# Nanobody design against a Micromonosporaceae DUF2218 protein

The target is a DUF2218 domain-containing protein from Micromonosporaceae.

Target sequence: MPTTTATVRTDRPERYIKQLVSHMGRKIPAELATDGTGTLRFPTGGRVTLTPTDGALILLADATDAAGLAAAEDVVARHLIRFAAHEQLTVTWRPVGVDADAEDPR

Starting nanobody, numbered sequentially along the chain: QVQLQESGGGLVEAGGSLRLSCLGSGLIAYIVKMGWFRQAPGKEREFVASILPPSGRTNYADSVKGRFTISRDNAKNTVYLQMSSLKPEDTAVYYCAGRLSEGRAVWGQGTQVTVSS

A model of the two together, with the target as the first chain:
């Protein structure tokens, strides 16, 4: 199962999570937990979890295949960038633990 | 700023059970994957099990499927490895590891598991 992550630097991670969950919840299953963590489930098989930290928003995306992963990544990144137009957020995805390196947790 | 500490290792007879714990401290929200690795004397470190903390999705090495279970207690920032039906071949130092969102791995110091026949 392909998995990627992005660290989005922002002083307002909780705000953007709430905004994204509220917006997407009109169209797809979306949940906001009491600890501030958001979860989005895409019909194309992707899932994105949004975790607030002090100064950053941590994104974790996984999907059943590469196409579903790319679709979920694109939707989340486009919406965050639009919501934070005044802040110019950067979303850069990187693979999580998928390689032949013996040091890498699978 | 992220630290991992294993506990729960020891000596156990073949066929027995043992539960390992990995306590995370510091900036643990940056951890996107947690896992267990093991290294027997003279061998390379090998993957045992992993969990994606937000989704709960798990993965296991073939050699431990059906015998070991990885789980997470979100409230305690702790990941567990429940080991059952232990074999002498499971004897190793077990390491907890975390993959940070930035790509870096963080390792614990290891805990010894010894399975006697």
């Amino acid at each position: 199962m392909p998995t990627t992550t992005a660290t989005v630097r922002t002083d307002r991670p909780e705000r953007y999570i709430k905004q994204l969950v509220s917006h997407m919840g009109r169209k797809i299953p979306a949940e906001l937990a009491t600890d501030g963590t958001g979860t989005l489930r895409f019909p194309t098989g992707g899932r994105v979890t949004l975790t607030p930290t002090d100064g950053a928003l941590i994104l974790l995306a996984d999907a059943t295949d590469a196409a579903g992963l790319a679709a979920a990544e694109d939707v989340v990144a486009r919406h965050l960038i639009r919501f934070a137009a005044h802040e110019q957020l950067t979303v850069t995805w990187r693979p999580v633990g998928v390689d032949a390196d013996a040091e890498d947790p699978r | 700023q992220v630290q991992l500490q294993e506990s729960g290792g020891g000596l156990v007879e073949a066929g027995g059970s043992l539960r390992l714990s990995c306590l995370g401290s510091g900036l643990i929200a940056y951890i996107v994957k947690m896992g267990w690795f093991r290294q027997a004397p003279g061998k390379e470190r090998e993957f045992v099990a992993s969990i994606l903390p937000p989704s709960g999705r798990t993965n296991y090495a073939d050699s431990v499927k059906g015998r070991f279970t990885i789980s997470r207690d979100n409230a305690k920032n702790t990941v567990y490895l429940q080991m059952s039906s232990l074999k002498p071949e499971d004897t190793a130092v077990y390491y907890c590891a975390g993959r940070l969102s930035e790509g870096r791995a963080v390792w614990g110091q290891g805990t010894q598991v010894t399975v006697s026949s």

All structures and binding outcomes here are computed, and none has been measured in an experiment.

## 1. V32F

The predicted outcome of V32F is a large loss, so the starting design remains the reference. The binder's Val32, in CDR1, rests against target Leu60 and Val96, while the Phe variant cannot be placed reliably. This hydrophobic patch probably has room for a compact side chain but not an aromatic ring.

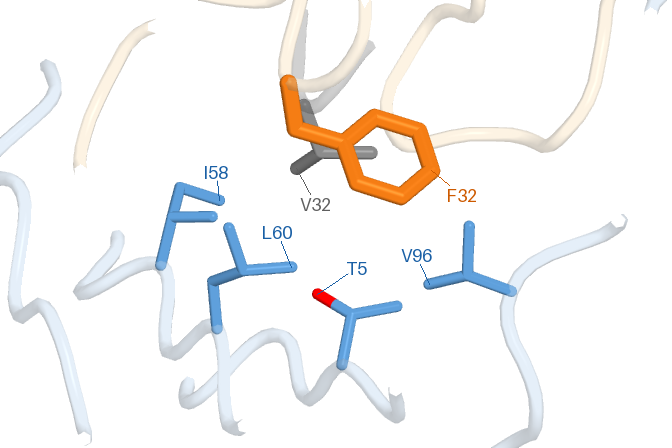
V32F near target Leu60 and Val96, with the old side chain gray, the new one orange and target residues blue. Dashes in these pictures mark polar contacts in a single prediction; the text counts only contacts that most of the models share.

## 2. K33I/G103R

K33I/G103R gives a worse predicted binder. In CDR1, Lys33 lies against target Val96 and hydrogen-bonds to the Gly97 backbone, which an Ile side chain cannot do. Gly103 in CDR3 grazes target Arg94, so Arg there could bring like charges together. The variant's placement is uncertain, and either mutation could be responsible.

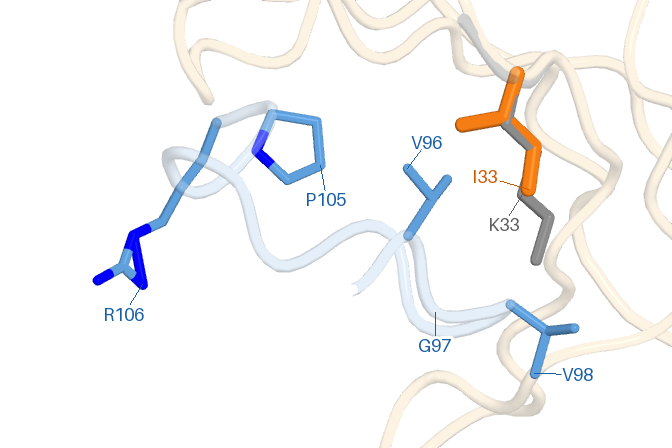
K33I near target Val96 and Gly97.

## 3. R57I

If R57I is tested, it should come out behind the reference. The binder's Arg57, in CDR2, touches target Met1 but also sits near the positive Arg47. Ile removes that possible repulsion, yet the model finds no convincing binding mode. Arginine's reach and polar tip may be worth the charge penalty.

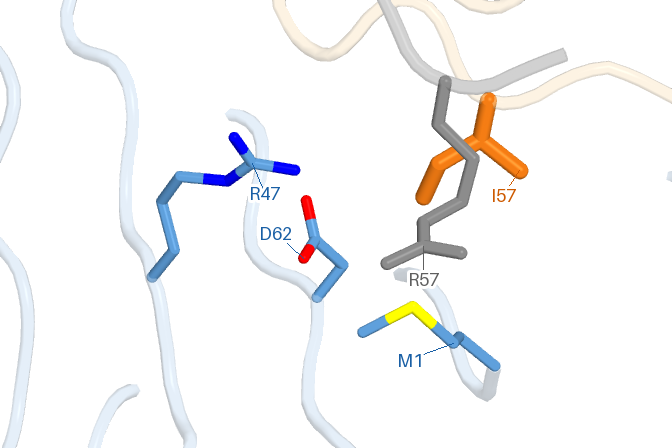
R57I near target Met1, Arg47 and Asp62.

## 4. S55L

For S55L, the predicted outcome is a large improvement, and this variant becomes the reference. Ser55 in CDR2 only brushes target Arg47 and Asp62, whereas Leu settles against both, plus Thr49 and Leu60. It seems to fill vacant space on the target's strands, where even charged residues offer nonpolar stems to pack against.

Elsewhere, the binder's Tyr30 switches its hydrogen bond from target Thr53 to Arg9, and its Ser101 loses contact with target Ile58.

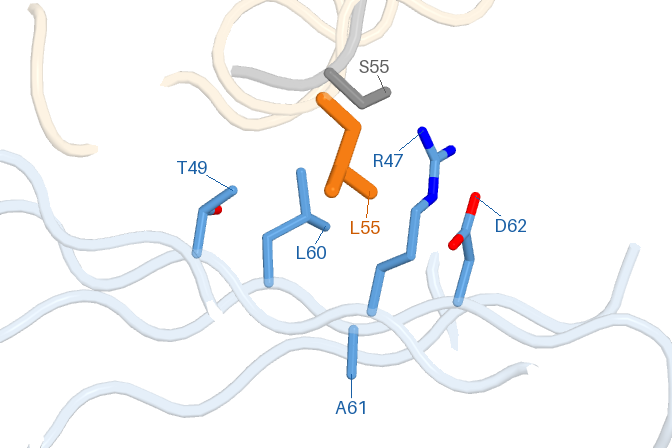
S55L among target Arg47, Thr49, Leu60 and Asp62.

## 5. L52R/A105Q

L52R/A105Q makes a much worse binder in the prediction, with no dependable docking. Leu52 in CDR2 lightly contacts target Thr3, Leu60 and Asp62, and Ala105 in CDR3 just reaches target Glu103. Arg might be too long or polar for the first site despite the nearby acid, but the two effects cannot be separated.

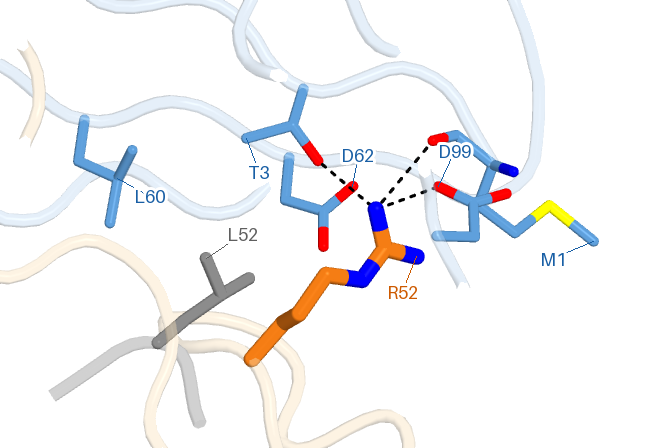
L52R near target Thr3, Leu60 and Asp62.

## 6. P54S

P54S is expected to fall far behind the reference. Pro54 in CDR2 sits against target Thr49 and Leu60. Ser loses both contacts and instead hydrogen-bonds to the backbone of target Asp54, in a loop. It may have too little nonpolar bulk to hold the original site.

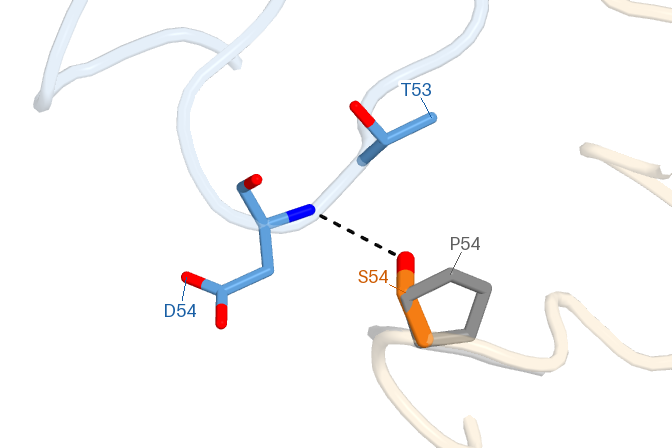
P54S near target Thr53 and Asp54, with the old binder laid onto the new pose.

## 7. L55Q

The computed outcome of L55Q is a loss. Like Leu, Gln contacts target Arg47, Thr49 and Leu60. It adds hydrogen bonds to Thr49 and the Leu60 backbone but gives up the packing on Asp62. The new bonds probably fail to repay the cost of taking an amide out of water.

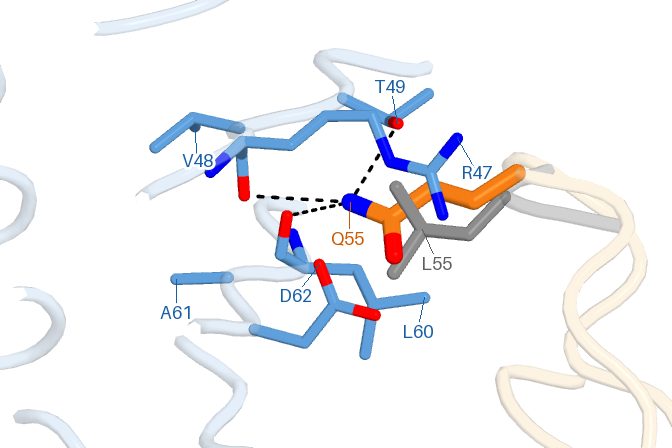
L55Q near target Arg47, Thr49, Leu60 and Asp62.

## 8. P54T

P54T gives a better predicted binder and becomes the reference. Thr gives up proline's contact with target Leu60, but stays against Thr49 and adds a hydrogen bond to it. The binder's Leu55 also gains contact with target Ala61, while framework Arg45 loses target Pro105. Since Ser offers a hydroxyl too, threonine's extra methyl group likely helps seat the side chain.

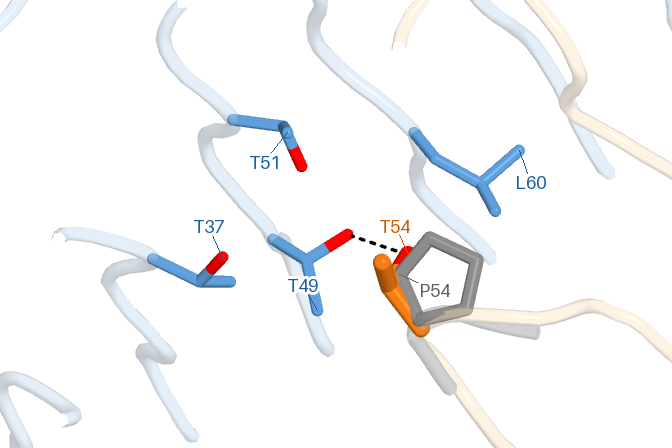
P54T near target Thr49 and Leu60.

## 9. R57V/E102W

R57V/E102W should land well behind the reference, and its modelled position is unreliable. In the current reference, the binder's Arg57 touches target Met1, hydrogen-bonds to Thr3 and forms a salt bridge with Asp62. Val cannot supply those polar interactions. Trp adds bulk in CDR3, where Glu102 only skims target Arg94, and may contribute to the loss.

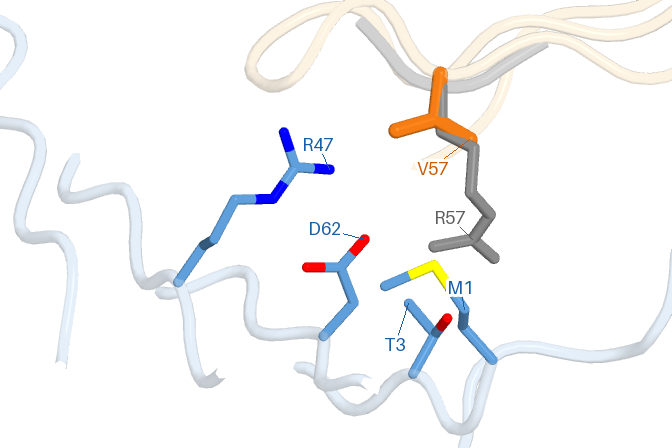
R57V near target Met1, Thr3 and Asp62, with the variant laid onto the earlier design's pose.

## 10. L55G/R57S

The predicted outcome of L55G/R57S is a large loss. Gly55 makes no lasting contact where Leu covered the target's strands and bonded to Arg47 through its backbone. Ser57 retains only a faint touch on target Met1, and the binder's Thr54 loses its bond to target Thr49. New contacts from the binder's Tyr30, Leu52 and Pro53 apparently cannot compensate for trimming both side chains.

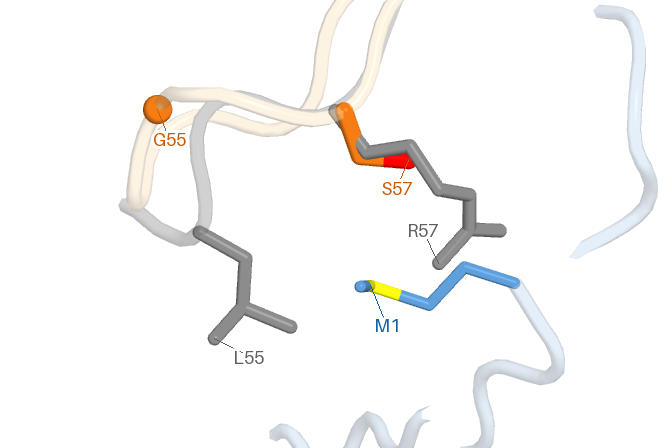
L55G/R57S with target Met1, with the old binder laid onto the new pose.

## 11. G103Y

G103Y yields a much worse predicted binder that cannot be docked with confidence. The binder's Gly103 has only marginal contact with target Arg94, so lost contacts explain little. Tyr may crowd the interface, or CDR3 may need a backbone shape that favors glycine.

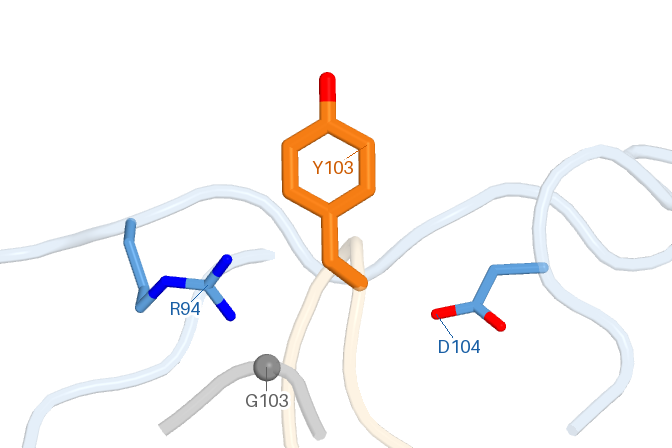
G103Y near target Arg94 and Asp104, with the variant laid onto the earlier design's pose.

## 12. L55V/L100I

If tested, L55V/L100I should trail the reference by a wide margin, and no clear binding mode emerges. Val is shorter than Leu55 and may not span the target surface from Arg47 to Asp62. Leu100 in CDR3 has no persistent target contact, but Ile could alter the loop, so the cause remains open.

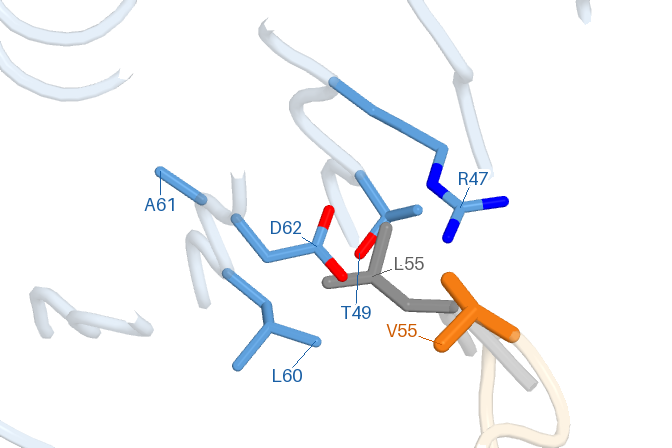
L55V near target Arg47, Thr49, Leu60 and Asp62.

## 13. P53V/R99T

The computed outcome of P53V/R99T is an improvement, and both mutations enter the reference. In CDR2, Val53 just reaches target Leu60, where Pro had no steady contact. In CDR3, Thr99 drops arginine's slight contact with target Asp104. The binder's Leu52 now packs against target Thr3. Replacing proline may let CDR2 settle better, but these small changes do not clearly explain the gain or which mutation earns it.

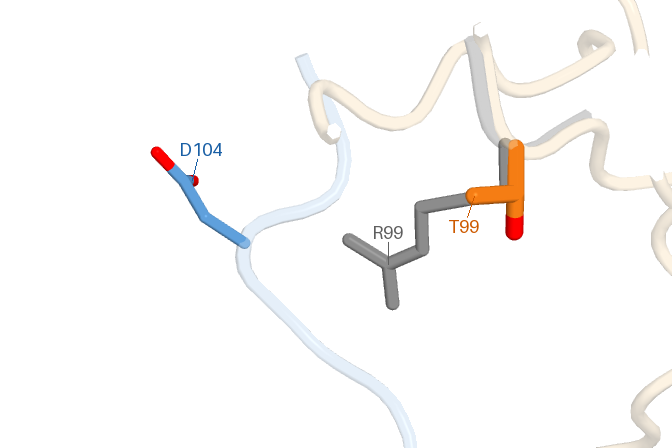
R99T near target Asp104.

## 14. L55S

L55S makes a far worse predicted binder, with no trustworthy placement. Restoring the original Ser removes the side chain that covers target Arg47, Thr49, Leu60, Ala61 and Asp62. The neighboring mutations evidently do not substitute for that packing.

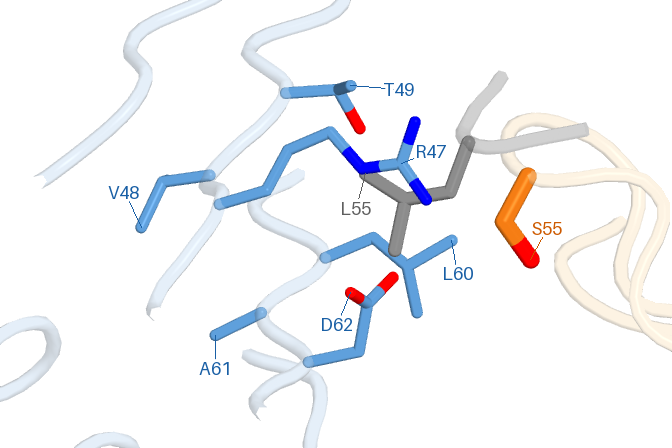
L55S among target Arg47, Thr49, Leu60, Ala61 and Asp62.

## 15. L52N

L52N is expected to finish far behind the reference. The binder's Leu52 lies against target Thr3, whereas Asn hydrogen-bonds to the backbone of target Pro52 in a different overall pose. Nonpolar character here probably helps maintain the original arrangement.

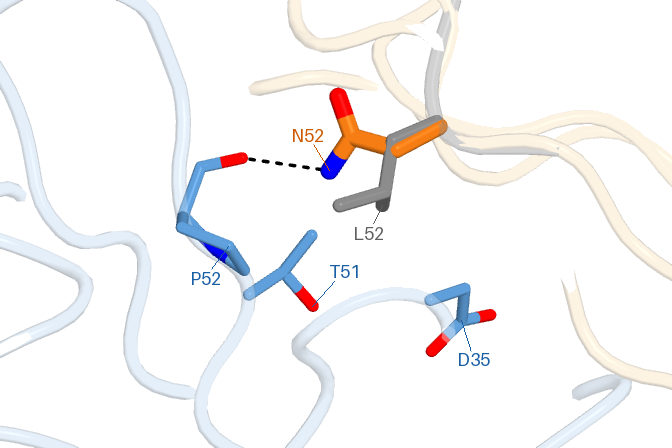
L52N near target Asp35, Thr51 and Pro52, with the old binder laid onto the new pose.

## 16. R57Y

For R57Y, the predicted outcome is a loss. Tyr still lies against target Met1 but lacks arginine's hydrogen bonds to the Met1 backbone and Thr3, and its salt bridge to Asp62. The binder's Lys33 also loses its bonds to target Gly97 and Asp99, and framework Phe47 comes off Asp99. Bulk alone seems a poor substitute for the charged tip.

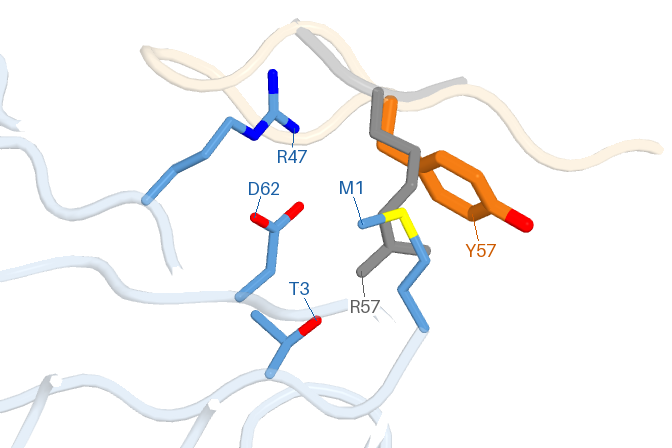
R57Y near target Met1, Thr3, Arg47 and Asp62.

## 17. T54G/L55R

T54G/L55R gives a much worse predicted binder whose position is unresolved. Gly removes the side chain that bonds to target Thr49, while Arg replaces leucine's nonpolar packing with a positive charge near target Arg47. Either could account for the result.

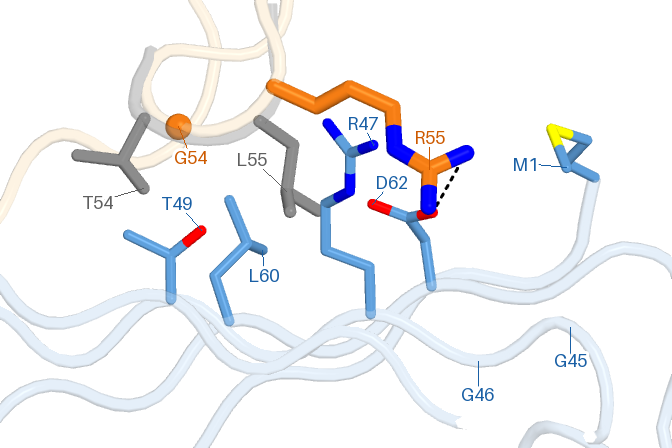
T54G/L55R near target Arg47, Thr49, Leu60 and Asp62.

## 18. R57M

If R57M is tested, it should come out behind the reference. Met is long and flexible and keeps the contact with target Met1, but arginine's hydrogen bonds and salt bridge disappear. This suggests that those interactions outweigh any repulsion from target Arg47.

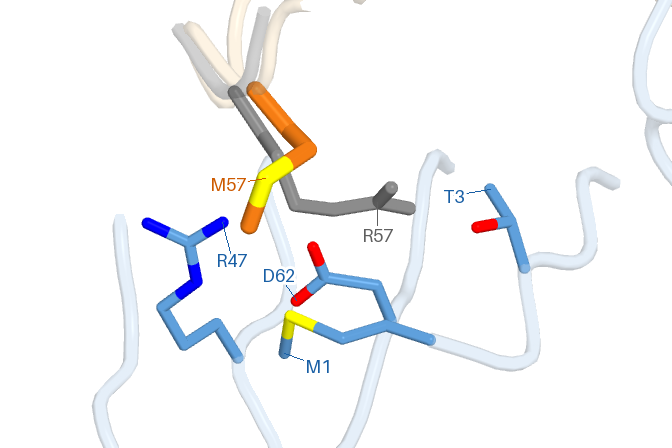
R57M near target Met1, Thr3, Arg47 and Asp62.

## 19. V53I

The predicted outcome of V53I is essentially no change, so Val stays. Both side chains only graze target Leu60, and the extra carbon appears to find little to do. The binder's Ser101 regains contact with target Ile58, without a clear benefit.

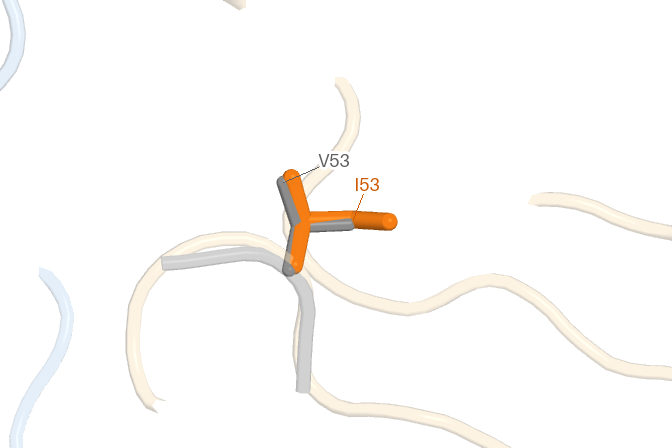
V53I, with no target residue close enough to be drawn.

## The best design and what the target wants

The best design carries P53V/P54T/S55L/R99T and is predicted to bind far better than the start, with a confidently modelled interface.

Final sequence: QVQLQESGGGLVEAGGSLRLSCLGSGLIAYIVKMGWFRQAPGKEREFVASILVTLGRTNYADSVKGRFTISRDNAKNTVYLQMSSLKPEDTAVYYCAGTLSEGRAVWGQGTQVTVSS

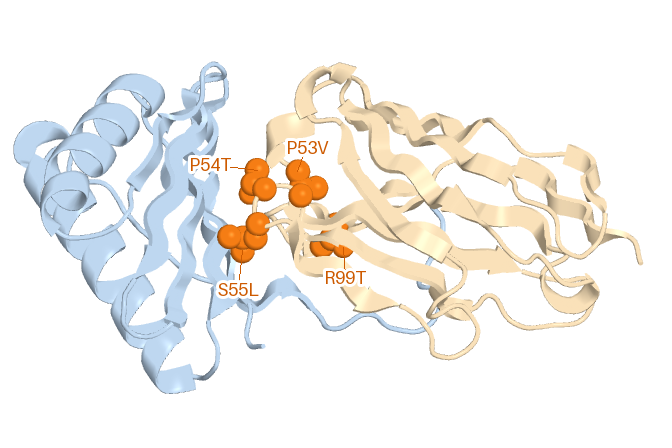
The final complex, with the target pale blue, the binder pale orange and side chains that differ from the start as orange spheres.

The predictions favor a CDR2 fitted closely to the target's strands. Leu at binder position 55 gives the largest gain, covering target Arg47, Thr49, Leu60, Ala61 and Asp62. Position 54 does best with Thr, which both packs and hydrogen-bonds at target Thr49. Position 57 favors Arg, reaching target Met1, Thr3 and Asp62. Nonpolar Leu52 suits the contact with target Thr3, while position 53 accepts Val or Ile.

In CDR1, the models favor a compact Val32 against target Leu60 and Val96. The binder's Lys33 bonds to target Gly97 and Asp99, and its Ala29 and Tyr30 rest on target Thr53, though none of these three is tested alone. In CDR3, Ser101 and the Glu102 backbone bond to target Thr7 and Arg94, respectively, but their importance is likewise unproven.

On the binder, the predictions argue against aromatic rings at 32 and 103, polar replacements at 52, Ser at 54, small or polar residues at 55, and uncharged substitutes for Arg57.